Side-chain replacements in a minibinder for an NlpC/P60 family protein

The target, an NlpC/P60 family protein from Paraburkholderia sp. BL18I3N2 (possibly one domain of it): MIDRTRDAKDYGQSLMSAGFYEVNSAYLTKGDVVVIHPIANHPAGHMAMFDGQIWVSDFKQYHGFYPNQEYRTVQPPYKIYRHN

The starting minibinder, of 94 residues: MKKKKPSASINAEFEAKKGGRPISLLAELTVYSDDENVDEDADEDAEIEMTATLYEKIGNKYYPISSSTETGKRKDVNAFFLKYILYISRLSKL

Here is the predicted structure of the unmutated complex.
């Protein structure tokens, strides 16, 4: 049985319950959160926050919100959330 | 004993209420790693420390209110970030 609290779908629901909303805009703002679907070697998916200049997770993601080359190759679906 | 170094941080300033009075808060999340120059090739099983600190801003100074530190693996950072984000959101709603 999959742990639903670690599913990227569940992350989005948790964020929306806390007042975040999904955005599709061409611009980013500080505090925007990306939630990226799982891939084979990363079953929990990935989450990062935009600091105003770059995406940040456990490290500074200078190459965009996909955190490494495996993610950039697979390009799994993602959603961006914003809080007012 | 190795001392971990700050490798990433994010913060947010927001308003909240304390007994009906508006106060200014700063929430800061800092990730500590074995190397300050962590990049995308870092070992997913490497141990990290994640510290969340809340400050109150009074005038031009920041005074720590609370702090919590968790130790975990790099691959588990999503859960910590979600907890931190939800904490900030709850505070901003007053």
């Amino acid at each position: 049985m999959i742990d639903r609290t670690r599913d990227a779908k569940d992350y989005g629901q948790s964020l929306m319950s806390a007042g975040f909303y999904e955005v599709n805009s061409a611009y980013l703002t500080k505090g925007d959160v990306v939630v990226i679907h799982p891939i084979a070697n990363h079953p929990a998916g990935h989450m990062a926050m935009f600091d105003g200049q770059i995406w940040v997770s456990d490290f500074k993601q200078y190459h965009g919100f996909y955190p490494n080359q495996e993610y950039r190759t697979v390009q799994p679906p993602y959603k961006i959330y914003r809080h007012n | 004993m190795k001392k971990k170094k700050p490798s990433a941080s994010i913060n947010a300033e927001f308003e909240a209420k304390k007994g009906g009075r508006p106060i200014s808060l700063l929430a800061e999340l800092t990730v500590y790693s074995d190397d300050e120059n962590v990049d995308e090739d870092a070992d997913e099983d490497a141990e990290i420390e994640m510290t969340a600190t809340l400050y109150e801003k009074i005038g031009n100074k920041y005074y720590p209110i609370s702090s919590s530190t968790e130790t975990g693996k790099r691959k588990d950072v999503n859960a910590f970030f979600l907890k931190y984000i939800l904490y900030i959101s709850r505070l901003s709603k007053l």

The site includes a largely nonpolar patch around target Tyr11, Leu15, Met47 and Met49, and a loop bearing Asp58 and Phe59. The binder meets it with a helix, two strands and a loop. All structures and effects here come from computation, not experiment. Each mutant carries replacements in the binder and is compared with the working design, the best so far.

What does Ala8Arg do in the first strand?

Prediction: Affinity decreases sharply. Ala8 rests against target Phe59, whereas the arginine mutant cannot be placed reliably on the target. A long, charged side chain may not fit here.

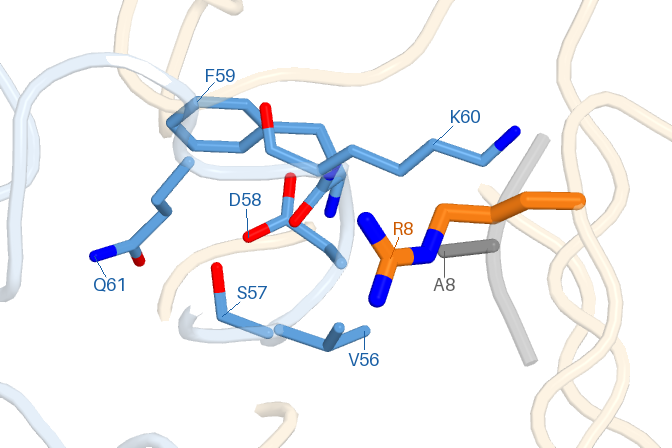
Ala8Arg laid onto the earlier pose near target Asp58 and Phe59, with the old side chain gray, the new one orange and target residues blue. In every panel, a dashed line is a polar contact in that particular model; the text counts only contacts that most of the models share.

How do Ser33Trp and Leu82Gly fare together?

Prediction: Affinity decreases. Helix residue Leu82 covers target Tyr11, Ser14, Leu15 and Met47, while glycine only grazes Tyr11. Trp33, in the second strand, just reaches target Asp58. Lost nonpolar contact is a plausible cause, though either replacement could contribute.

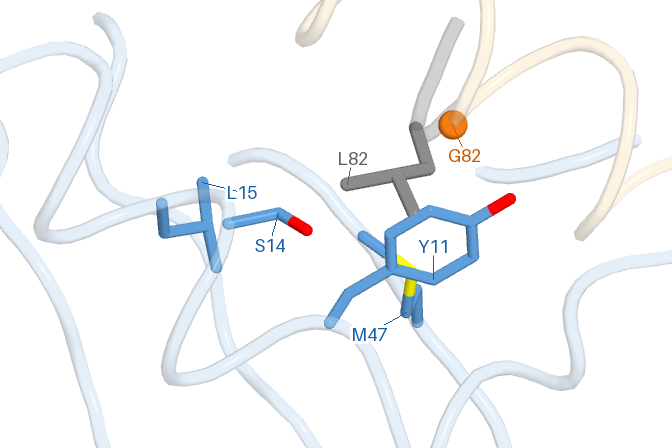
Leu82Gly with target Tyr11, Ser14, Leu15 and Met47.

What about Asp76Trp with Leu82Val, both in the helix?

Prediction: Affinity is essentially unchanged. Neither residue at 76 touches the target consistently. Val82 keeps only target Tyr11, so leucine's wider reach appears dispensable in this pairing.

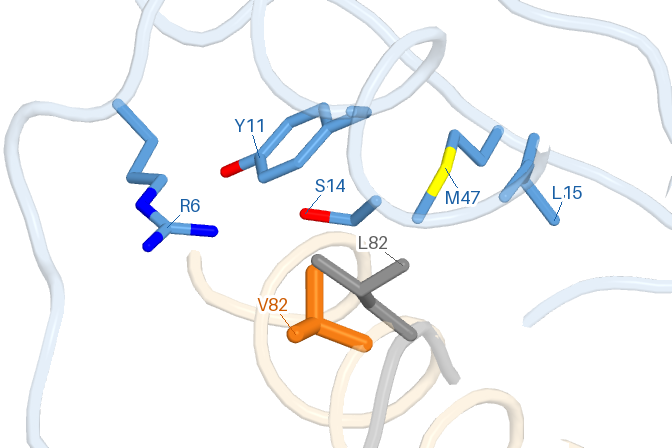
Leu82Val with target Tyr11, Ser14, Leu15 and Met47.

What follows from the helix replacements Arg74Ile and Ser89Asp?

Prediction: The pair decreases affinity. Arg74 forms a salt bridge with target Asp58, which isoleucine cannot make. Asp89 stays against target Ala18 and adds a hydrogen bond to His83. Losing the charge pair may outweigh that gain.

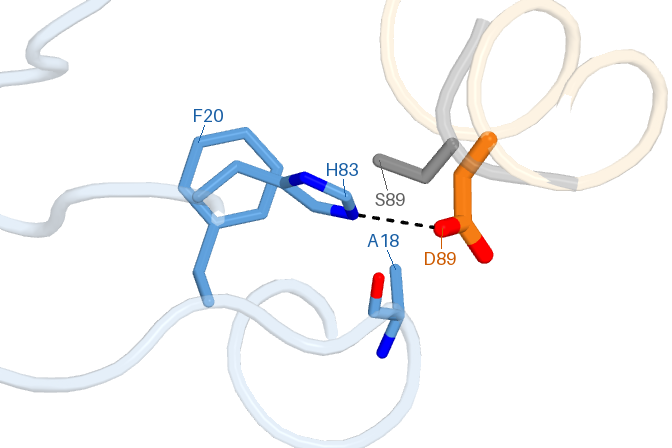
Ser89Asp with target Ala18, Phe20 and His83.

What does Leu82Trp do alone?

Prediction: Affinity stays about level. Tryptophan retains target Tyr11, Ser14 and Leu15 but gives up Met47. There seems to be room for a large ring, but no reward for it.

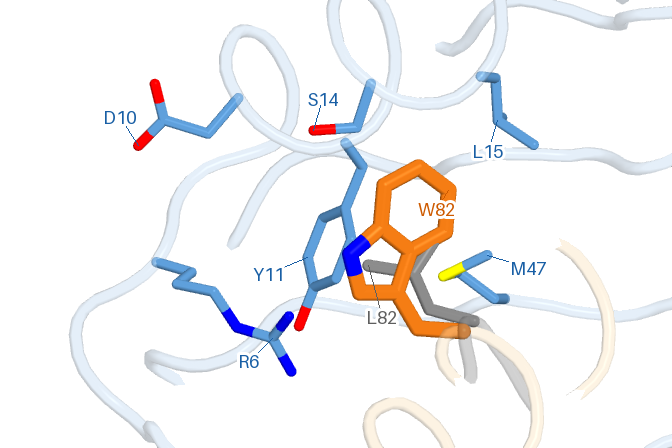
Leu82Trp with target Tyr11, Ser14, Leu15 and Met47.

How does the binder respond to Ser7Gly and Val31Glu in its strands?

Prediction: Affinity decreases. Val31 lies against target Asp58, and glutamate puts another negative charge there, which probably repels it. Gly7 also loses serine's faint contact with target Asp58 and Lys60.

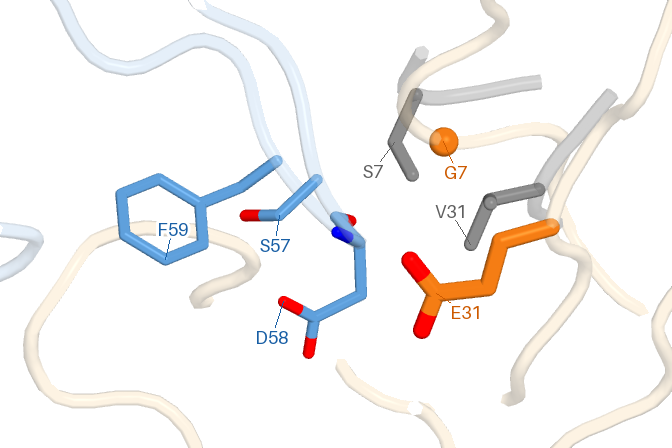
Val31Glu and Ser7Gly with target Ser57, Asp58 and Phe59.

What happens with Ser7Phe and Ile10Phe?

Prediction: Together they decrease affinity. Phe7 gains contact with target Asp58 and Phe59. Ile10 sits against target Met49 and Val56, while Phe10 trades Val56 for Gly31. Binder Val31, Glu44 and Asn78 lose interactions, suggesting that the added bulk disturbs the fit.

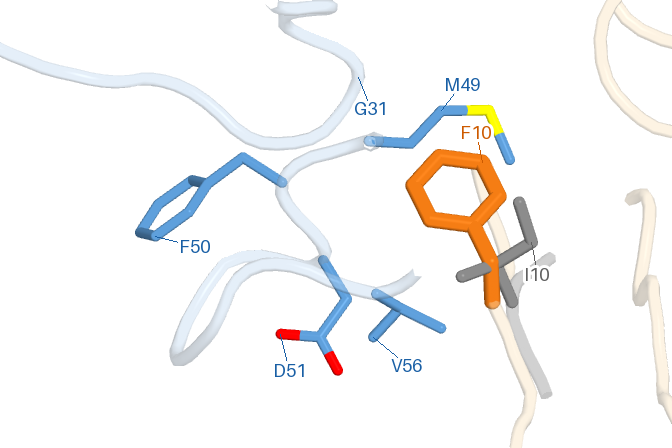
Ile10Phe with target Gly31, Met49 and Val56.

What is the effect of Val38Lys and Glu44Tyr in the loop?

Prediction: Affinity decreases. Tyr44 keeps glutamate's hydrogen bond to target His42 and also leans against it. However, Lys38 largely loses valine's contact with target Phe59, and binder Glu40 slips from target Phe59 and Asn68. Poorer cover of the Phe59 ring may be responsible.

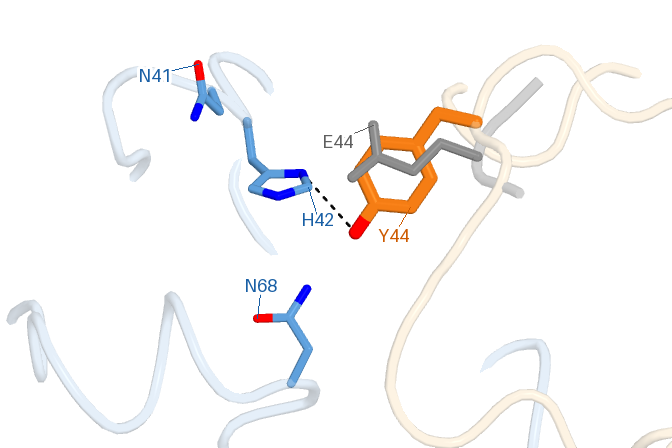
Glu44Tyr with target Asn41, His42 and Asn68.

How does Ser89His compare?

Prediction: There is no clear change in affinity. Histidine rests against target Ala18 just as serine does, so its extra size seems to offer little.

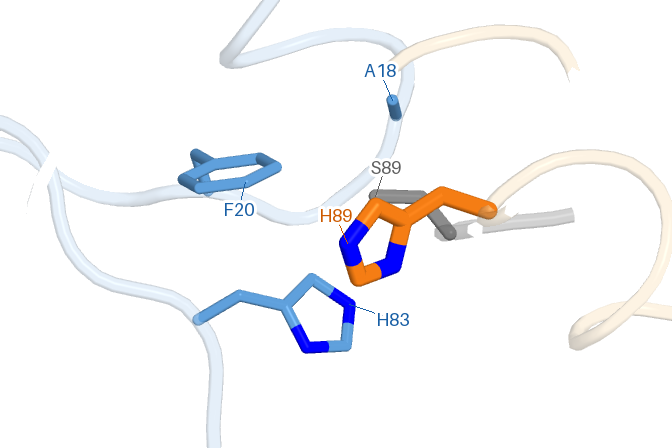
Ser89His with target Ala18, Phe20 and His83.

What does Arg74Tyr do?

Prediction: A large decrease in affinity follows, and the mutant has no dependable binding geometry. Like isoleucine, tyrosine lacks the positive charge to pair with target Asp58. This replacement comes alone, strengthening the case that the salt bridge matters.

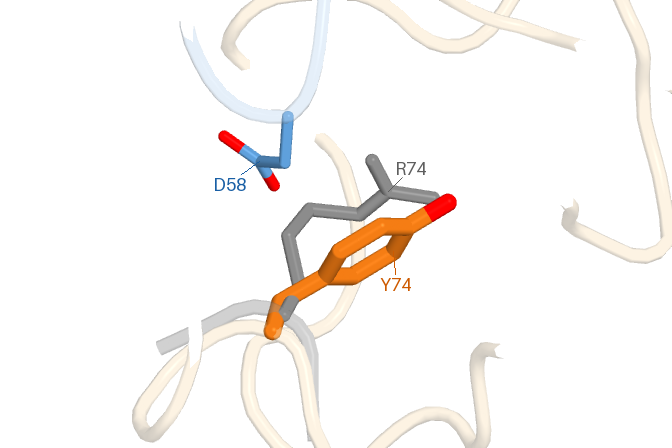
Arg74Tyr with target Asp58.

How do Ile10Tyr and Glu40Gln fare?

Prediction: Affinity decreases. Tyr10 keeps target Met49 but loses Val56. In the loop, neutral Gln40 gives up glutamate's salt bridge to target Arg72 and contact with Phe59, lying against Pro67 and Asn68. Either replacement could explain the result.

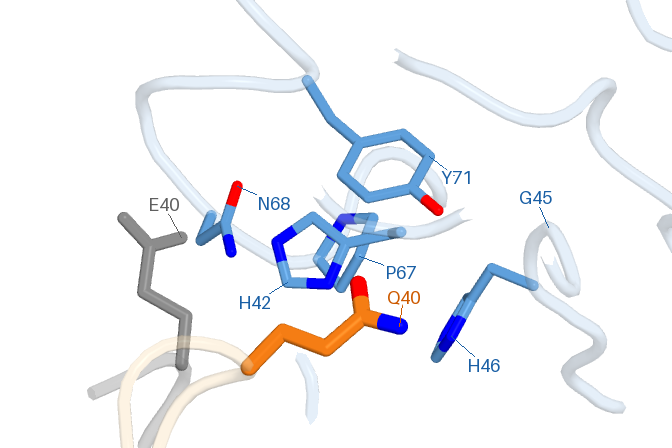
Glu40Gln with target Pro67 and Asn68, the old binder laid onto the new pose.

What about Ala8Tyr?

Prediction: This replacement decreases affinity. Tyrosine exchanges alanine's contact with target Phe59 for a hydrogen bond to the Asp58 backbone. The binder shifts, and its Val31, Asn78 and Leu82 lose contacts. As with arginine, the side chain is probably too large.

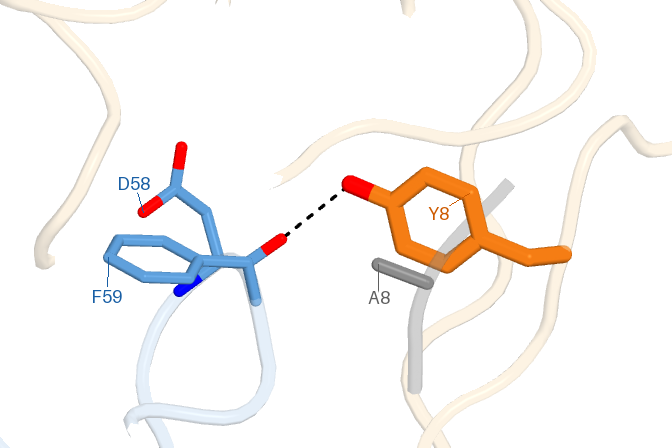
Ala8Tyr with target Asp58 and Phe59, the old binder laid onto the new pose.

What comes of Ser33His with Glu44Asn?

Prediction: Affinity holds roughly steady. His33 makes a hydrogen bond to target Asp58 that serine lacks, while the shorter Asn44 loses the one to target His42. The effects may cancel, or both may be small.

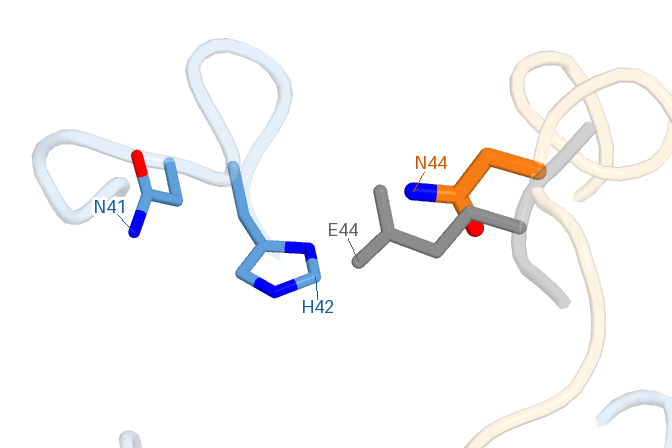
Glu44Asn with target Asn41 and His42.

What do Val38Gly and Val77Gly do together?

Prediction: Affinity decreases. Gly38 scarcely reaches target Phe59, and Gly77 in the helix loses valine's contact with target Asp58. Removing both side chains probably leaves that target loop poorly supported, and glycine may also loosen the binder.

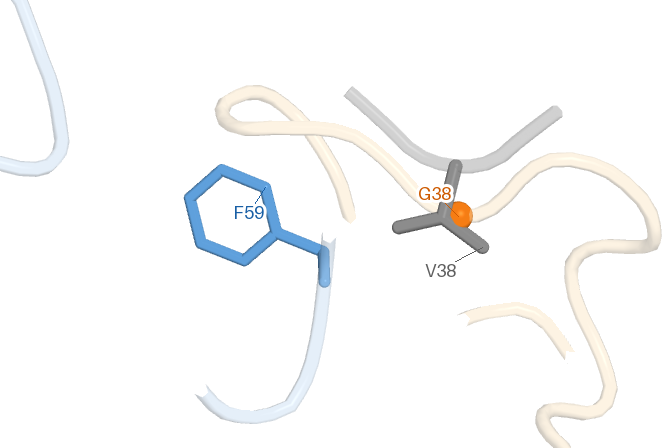
Val38Gly with target Phe59.

What does Ser7Phe do alone?

Prediction: Affinity decreases. Serine only brushes target Asp58 and Lys60, yet with phenylalanine the binder's placement becomes uncertain. Crowding is possible, but the contacts cannot establish it. The earlier decrease with Ile10Phe therefore need not come from position 10.

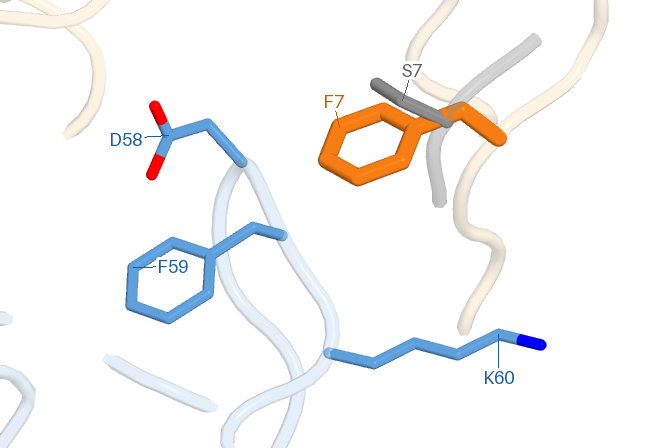
Ser7Phe with target Asp58, Phe59 and Lys60.

What is the effect of Ile10Val?

Prediction: Affinity increases, and this mutant becomes the working design. Valine keeps target Met49 and Val56 and also meets Asp51. A slightly smaller branched side chain may seat the strand better. The Asp51 contact alone is an unlikely explanation, since it also appears in mutants with unchanged predicted affinity.

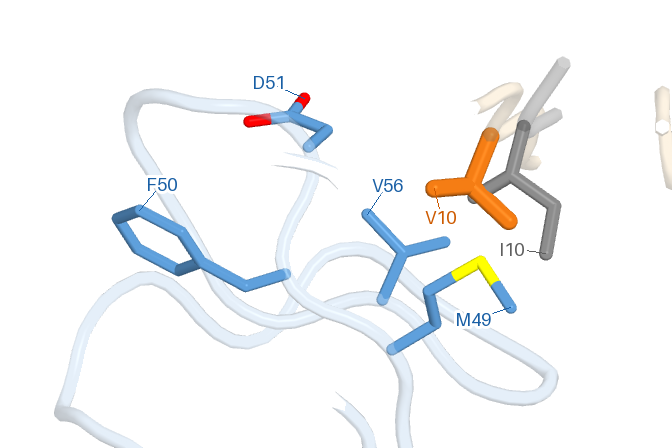
Ile10Val with target Met49, Asp51 and Val56.

How do Val10Phe and Ile88Leu fare?

Prediction: Affinity decreases greatly. Phe10 touches target Gly31, Met49, Phe50 and Asp51 but loses Val56, as the earlier rings here do. In the helix, Leu88 loses isoleucine's marginal contact with target Ala18. A poor fit at 10 seems likelier, although the pair does not isolate it.

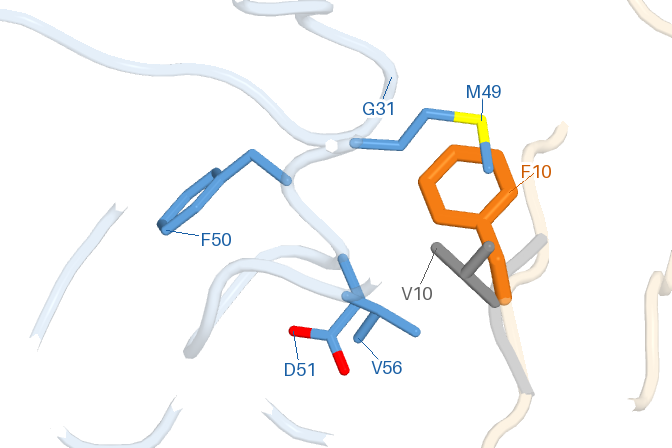
Val10Phe with target Gly31, Met49, Phe50, Asp51 and Val56.

What happens with Ala27Leu and Asn78Ser?

Prediction: The pair increases affinity, and both join Val10 in the working design. Position 27, in the second strand, has no consistent target contact before or after. In the helix, Ser78 keeps asparagine's contact and backbone hydrogen bond with target Met47 but drops Gly45 and His46. Binder Ile85 exchanges target Leu15 for Met49. These contacts do not explain the gain, and neither replacement can be credited alone.

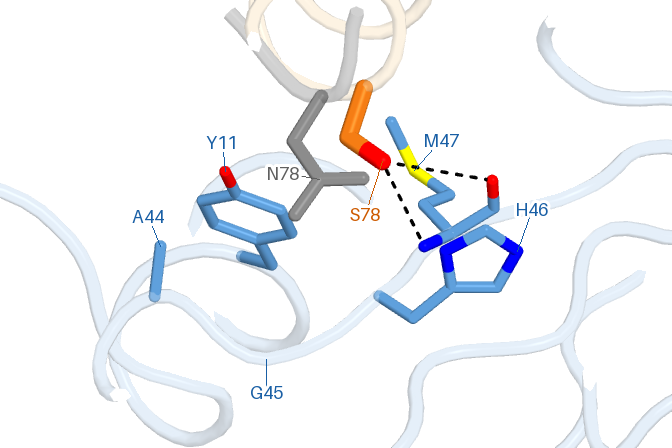
Asn78Ser with target Gly45, His46 and Met47.

What about Glu15Lys with Val77Ala?

Prediction: Affinity is about the same, and neither is carried forward. In the first strand, both glutamate and lysine at 15 touch target Asn84 and share a backbone-to-backbone hydrogen bond with it, which needs no particular charge. Ala77 still reaches target Asp58.

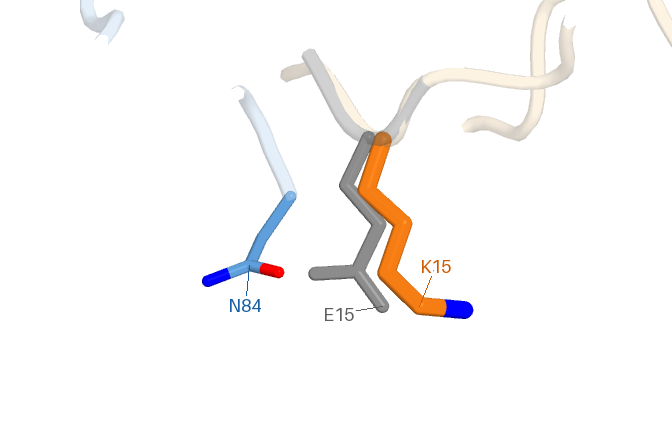
Glu15Lys with target Asn84.

The best design overall carries Ile10Val, Ala27Leu and Asn78Ser. Its predicted affinity is far above that of the start, and its interface is modelled with confidence.

Its sequence: MKKKKPSASVNAEFEAKKGGRPISLLLELTVYSDDENVDEDADEDAEIEMTATLYEKIGNKYYPISSSTETGKRKDVSAFFLKYILYISRLSKL

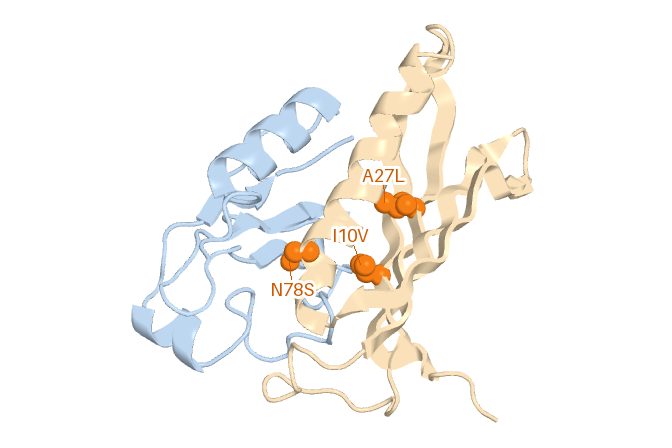
The final complex, with the target pale blue, the binder pale orange and the side chains that differ from the start as orange spheres.

For this target, the predictions favor a close fit around its Asp58 and Phe59. Keep binder Arg74 for the salt bridge, a small Ala8, and modest nonpolar side chains at 31, 38 and 77. Binder Glu40, opposite target Arg72, also seems worth keeping. Against target Met49 and Val56, valine is preferred at binder position 10. Along the helix, Ser78, found together with Leu27, bonds to the target Met47 backbone, while Phe81, Leu82 and Ile85 supply nonpolar surface. Position 82 accepts nonpolar side chains of varied size, and 89 accepts serine or histidine.

The predictions argue against bulk at binder positions 7 and 8 and against losing Arg74. On the weaker evidence of paired replacements, they also disfavor aromatic rings at 10, negative charge at 31, lysine at 38, and glycine at 38, 77 or 82.